Designing a minibinder against 7,8-dihydroneopterin aldolase

The starting design is a minibinder whose strand pairs with a strand of the target, 7,8-dihydroneopterin aldolase from Bacillota, while its two helices rest against neighbouring loops and a short helix.

Target: MAKIMLNDMEFITKHGACPHEYEFDQKFKVDVFMYTDCVLEAGATDDLSLTINYADAYDVVADIMYGDHVDLLETLAFRIGTDLLNTYAVIDKVKVEVRKMQPPITGFNGTAAVEVTIKR

Starting design: GYEIEITRRGFAINDESSLRYRIEEYAEDIEFFEEKLEEAREEGDEERAELAEEMIELFEELREELEEKLAEVEAAQ

Computed backbone of the complex, before any changes:
Amino acid sequence: MAKIMLNDMEFITKHGACPHEYEFDQKFKVDVFMYTDCVLEAGATDDLSLTINYADAYDVVADIMYGDHVDLLETLAFRIGTDLLNTYAVIDKVKVEVRKMQPPITGFNGTAAVEVTIKR
Amino acid sequence: GYEIEITRRGFAINDESSLRYRIEEYAEDIEFFEEKLEEAREEGDEERAELAEEMIELFEELREELEEKLAEVEAAQ
């Protein structure tokens, strides 16, 4: 099964449950993998109408990320995934990873992420 | 209906190039919060200033931890 990928999308915005996460922007990164067989037909025929427009898909992601504040990374990933599925009937499965790049956790200097896979 | 799978994961950083990159990111964050602290003080927003100070202190501590780790990695080479 073929996939369309939007990798390493960066958003500087407010999400999270902590008081400082309500007050200040922080950096999030998002990866999206859209699994669809339409890629094969579009590629074989060079037909733009048979595939997903990358810029439009980015706008779906950006609308969620820059939208209303949410407390959970799970909520961001779930909404992005479901909105992509509702926007593009041709998607069979979507995988969304949302990363909080500098989680404000004492003693933890890594990143925190949630990955959601949604099948039609 | 949909079938949904959720996987949670986190990452830790241990290689030299990732440590250097992360240290620089903390330096940038500290500068960002120092600017926010100055803005909050100019506006008389004590609560916002306290939040900015807490973030500066946290990221300074995390940066120092990574700098120590980087020195250990460099010394082992």

All structures and changes in binding here come from computation, not experiment. Replacements are made in the binder's parent sequence, the best design so far.

1. Problem: Binder T7 pairs its backbone with target E115, and R48 meets target E23 and F24, forming a salt bridge with the former. What do T7S and R48Q do? Solution: Predicted affinity decreases sharply, and no reliable pose emerges. Losing the salt bridge may contribute.

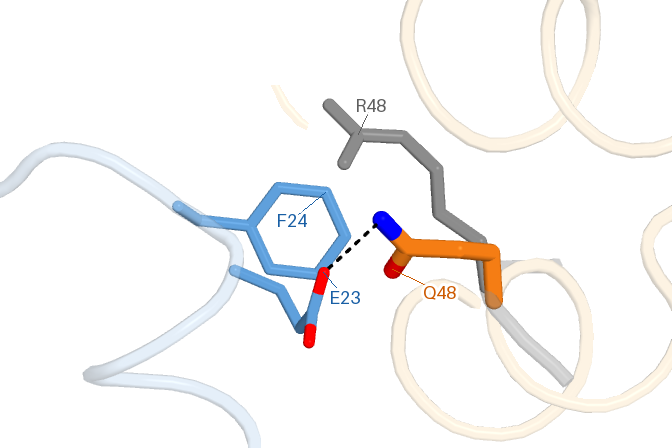
R48Q near target E23 and F24, with the old side chain gray, the new one orange and target residues blue. The close-ups each come from a single predicted structure, whose polar contacts are dashed; some don't hold up in repeat predictions, and the text doesn't count them.

2. Problem: Binder loop residue I13 grazes target N109. What if I13S accompanies R48L, at that same salt bridge? Solution: The design scores below the parent, with an uncertain pose. Leucine, like glutamine, lacks the charge that probably suits target E23.

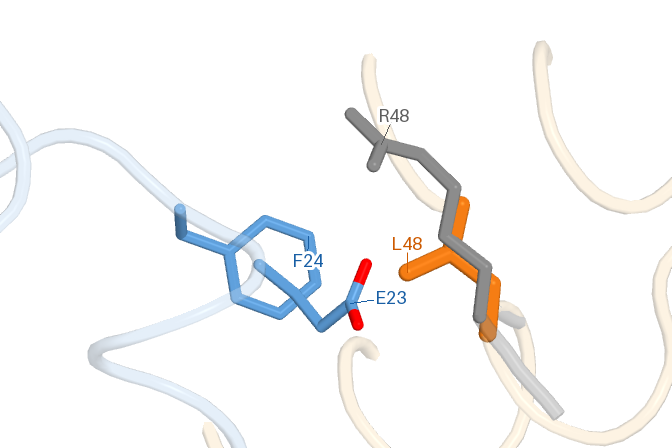
R48L near target E23 and F24.

3. Problem: Binder T7 pairs with target E115, and L58 in the second helix lies against target P104 and T106. How do T7E and L58I fare? Solution: They are predicted to be beneficial and are kept. E7 retains the pairing despite the neighbouring like charge. I58 and binder F59 pack on target P104, perhaps fitting this loop better.

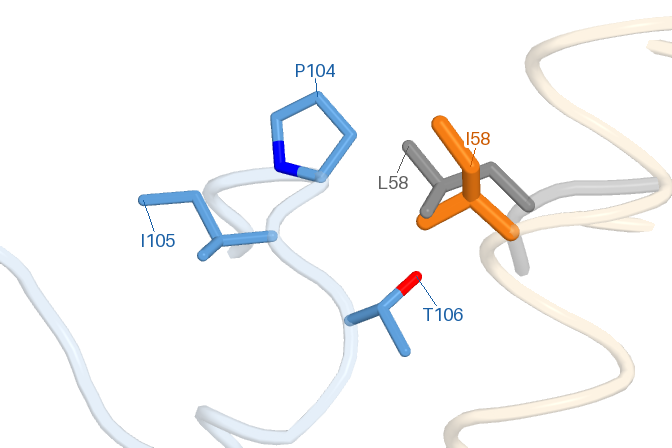
L58I beside target P104, I105 and T106.

4. Problem: Binder E7 sits near acidic target E115, and F11 skims target N109 to T111. What follows from E7H and F11W? Solution: The pair is predicted to be neutral and is dropped. H7 keeps the pairing, and W11 forms a backbone bond with target G110. The charge repulsion may have cost little.

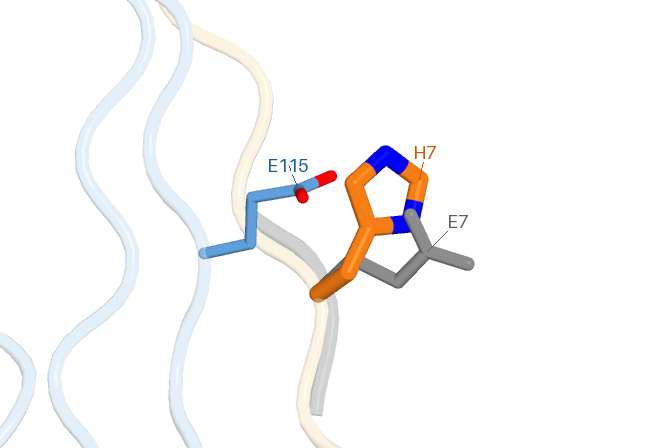
E7H beside target E115.

5. Problem: Binder F11 only skims the target, while D29 in the first helix hydrogen-bonds to target Q102. What about F11D with D29T? Solution: Predicted affinity increases, and both carry forward. D11 bonds to target T111 through backbone and side chain, possibly securing the strand's end. T29 keeps its hydrogen bond and adds packing on target Q102.

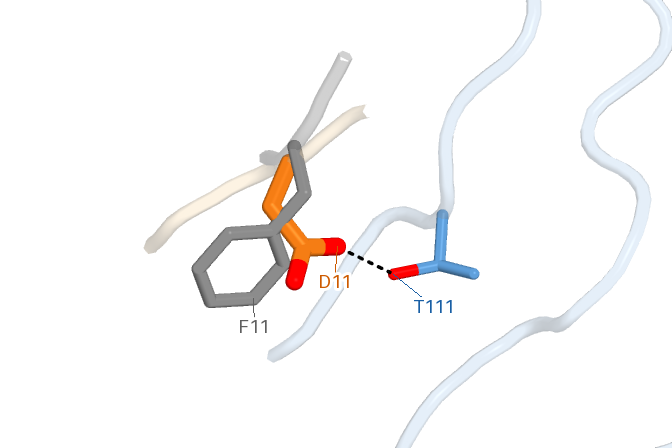
F11D beside target T111.

6. Problem: Binder Y2 lies against target T82, L85 and I118 and bonds to N86, while E7 pairs with target E115. What do Y2E and E7W change? Solution: The design scores level with the parent, which stays. E2 makes no lasting contact, and W7 just brushes target A113. The contacts do not explain why these losses are tolerated.

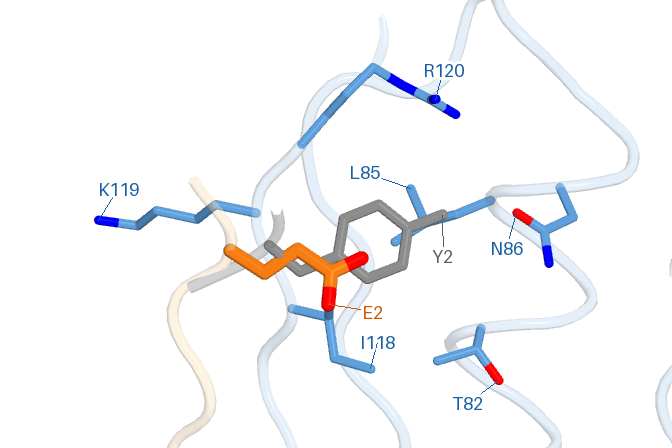
Y2E near target T82, L85, N86 and I118 to R120.

7. Problem: Binder E5 pairs its backbone with target T117, and E25 forms a salt bridge with target K27. How do E5P and E25I fare? Solution: They are predicted to be deleterious. Both interactions vanish and the pose shifts, costing binder Y2 contacts with the target helix. Proline lacks a backbone NH, which probably disrupts strand pairing.

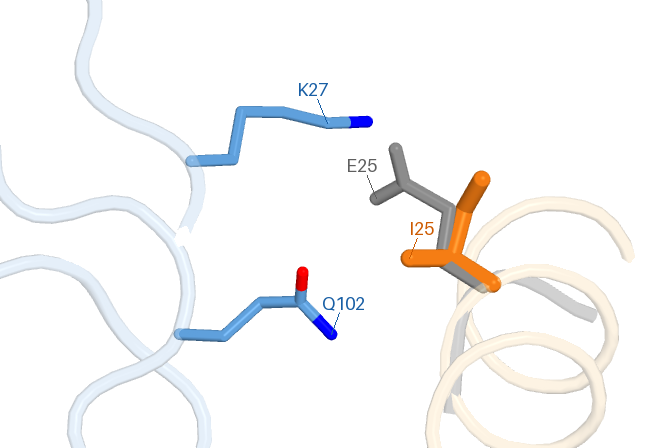
E25I near target K27 and Q102.

8. Problem: Binder E7 pairs with target E115, A52 grazes target F24, and E65 bonds to the backbone of target G107. What do E7F, A52M and E65K do? Solution: The design scores far below the parent and has no dependable pose. Position 7 tolerated other rings, so crowding at 52 or charge reversal at 65 seems likelier to blame.

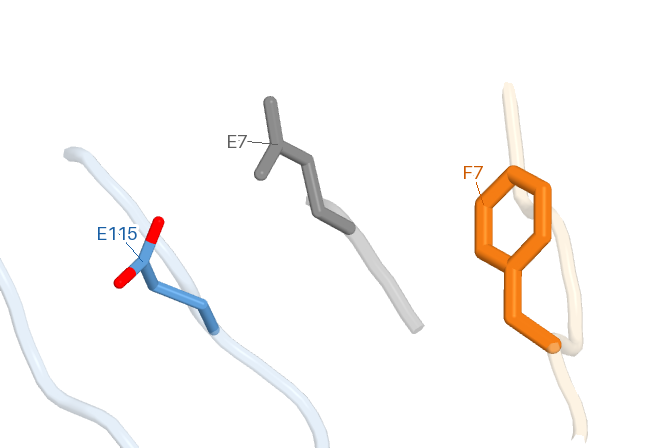
E7F beside target E115, with the variant laid onto the earlier pose.

9. Problem: Binder R22 bonds to the backbone of target N109, L51 lies against target P19, E23 and F24, and F59 against target Q102 and P104. What about R22M, L51P and F59L? Solution: Predicted affinity decreases steeply, leaving the pose unresolved. Proline may break the second helix, though its effect is not isolated.

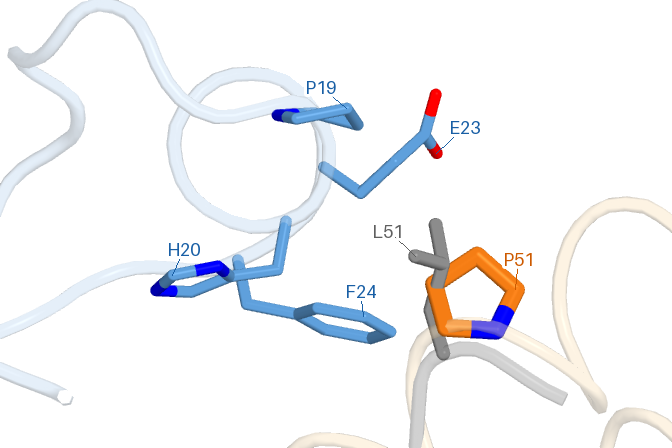
L51P near target P19, H20, E23 and F24.

10. Problem: Binder R8 forms a salt bridge with target E74 and packs on V114, while G10 barely reaches target F108 and T111. What do R8Q and G10M bring? Solution: Predicted affinity is about unchanged, and neither is kept. Q8 hydrogen-bonds to target E74, and M10 packs on target F108 and A112, perhaps offsetting the lost salt bridge.

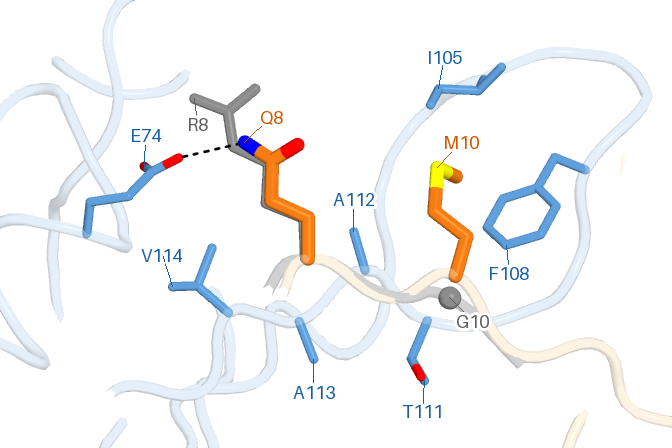
R8Q and G10M near target E74, F108 and A112.

11. Problem: Binder I6 packs on target V116, and F32 in the first helix grazes target F24 and D25. How do I6T and F32Y fare? Solution: The design scores above the parent and replaces it. T6 has no lasting contact, but Y32 bonds to the backbone of target D25, so its added hydroxyl plausibly helps.

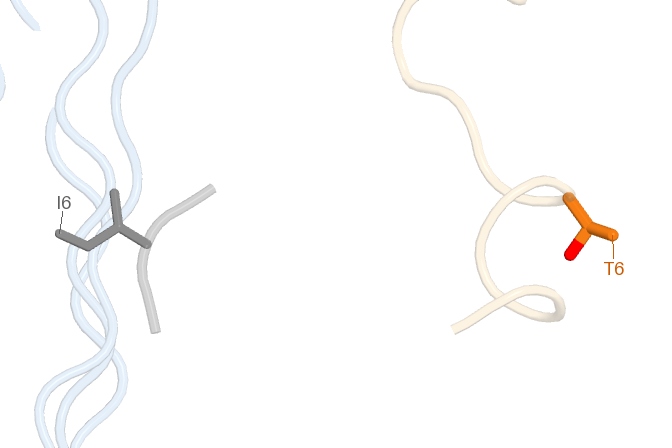
I6T, with the old binder laid onto the new pose and no target residue close enough to draw.

12. Problem: Binder G10 has no stable contact, E61 rests on target T106, and L66 on target N109. What follows from G10L, E61Q and L66A? Solution: Predicted affinity increases, and all three are retained. Q61 stays on target T106, while A66 nearly leaves target N109. L10 packs on target F108 and A112, and binder I13 gains a backbone bond with target N109. Covering that hydrophobic patch may drive the gain.

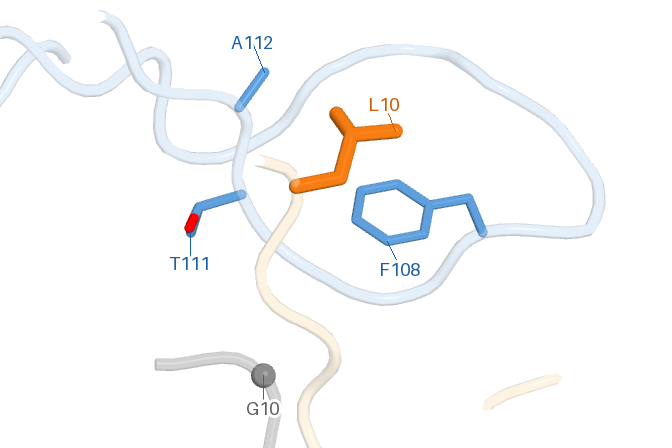
G10L near target F108, T111 and A112, with the old binder laid onto the new pose.

13. Problem: Binder T6 skims target E74 and V114 to V116, and A66 skims target N109. What do T6V and A66Q do? Solution: The pair is predicted to be deleterious. V6 packs on target V116 and Q66 bonds to target N109, but binder I13 loses its backbone bond there, possibly displaced by the glutamine.

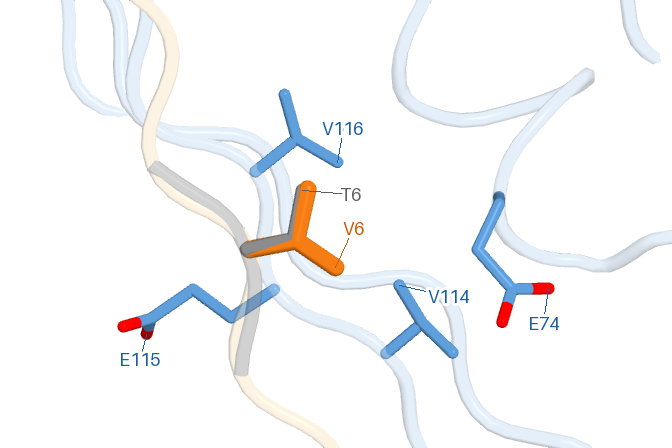
T6V near target E74 and V114 to V116.

14. Problem: Binder I13 pairs with target N109 and packs on N109 and G110, while R22 bonds to the backbone of target M101 and G110. What about I13R with R22L? Solution: They are predicted to be neutral, so the parent stands. R13 preserves the backbone bond, and L22 packs on target N109, perhaps compensating for the lost hydrogen bonds.

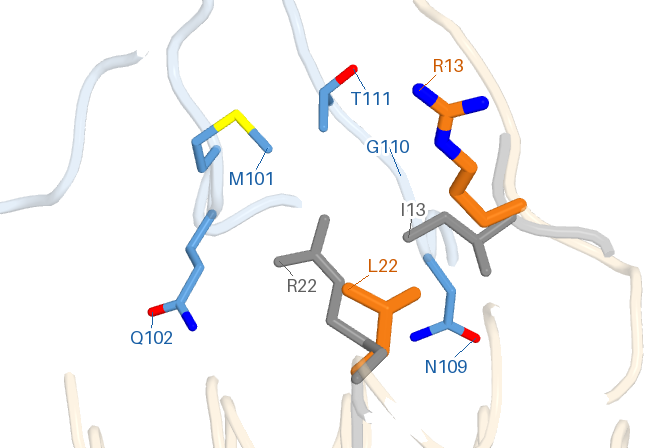
R22L and I13R near target M101, Q102 and N109 to T111.

15. Problem: Binder G1 brushes target K119 and R120, and L10 covers target F108 and A112. How do G1R and L10V fare? Solution: The design scores below the parent. R1 finds no lasting partner, V10 reaches only target F108, and binder I13 loses its pairing. Valine may be too short for this patch.

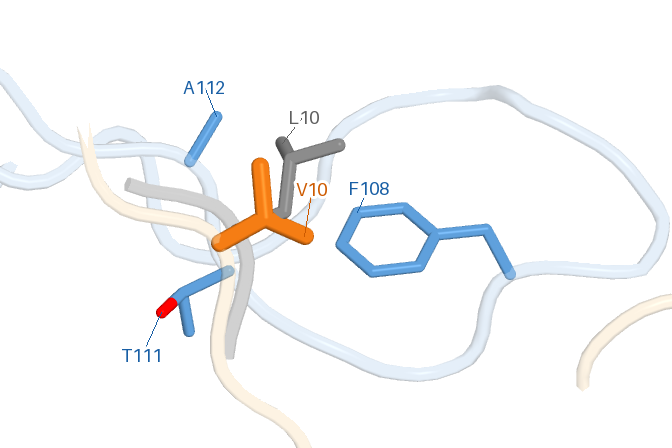
L10V near target F108, T111 and A112.

16. Problem: Binder R22 bonds to the backbone of target M101 and G110, and L62 rests on target T106. What do R22V and L62W bring? Solution: Predicted affinity decreases. V22 just grazes target N109. W62 packs on target P104 and T106 and bonds to the latter, but binder I58 loses target P104 and I13 loses its pairing, suggesting that the large ring crowds the loop.

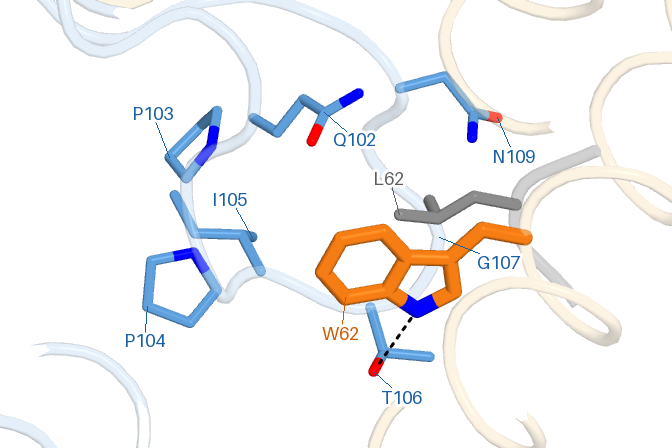
L62W beside target Q102 to G107 and N109.

Design 12 is the best overall, scoring far above the start with a confidently predicted interface. It carries I6T, T7E, G10L, F11D, D29T, F32Y, L58I, E61Q and L66A.

Final design: GYEIETERRLDAINDESSLRYRIEEYAETIEYFEEKLEEAREEGDEERAELAEEMIEIFEQLREEAEEKLAEVEAAQ

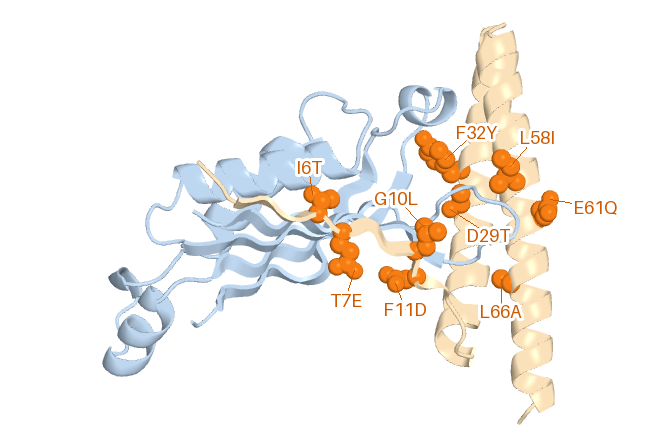
The final complex, with the target pale blue, the binder pale orange and side chains that differ from the start as orange spheres.

The predictions favor a binder strand paired along target T111 to K119, extended by a backbone bond from binder position 13 to target N109. Along the strand, they favor leucine at 10 against target F108 and A112 and a small polar residue at 11 for target T111, while position 7 is permissive.

On the binder helices, they favor arginine at 48 for target E23, tyrosine at 32 for the backbone of target D25, and threonine at 29 for target Q102. Hydrophobic side chains suit 51, near target F24, and 58, 59 and 62, along target Q102 to T106.

They disfavor proline in the strand or second helix, an uncharged residue at 48, and extra bulk at 62 or a return to a long side chain at 66. Because replacements always came in groups, each preference remains an inference.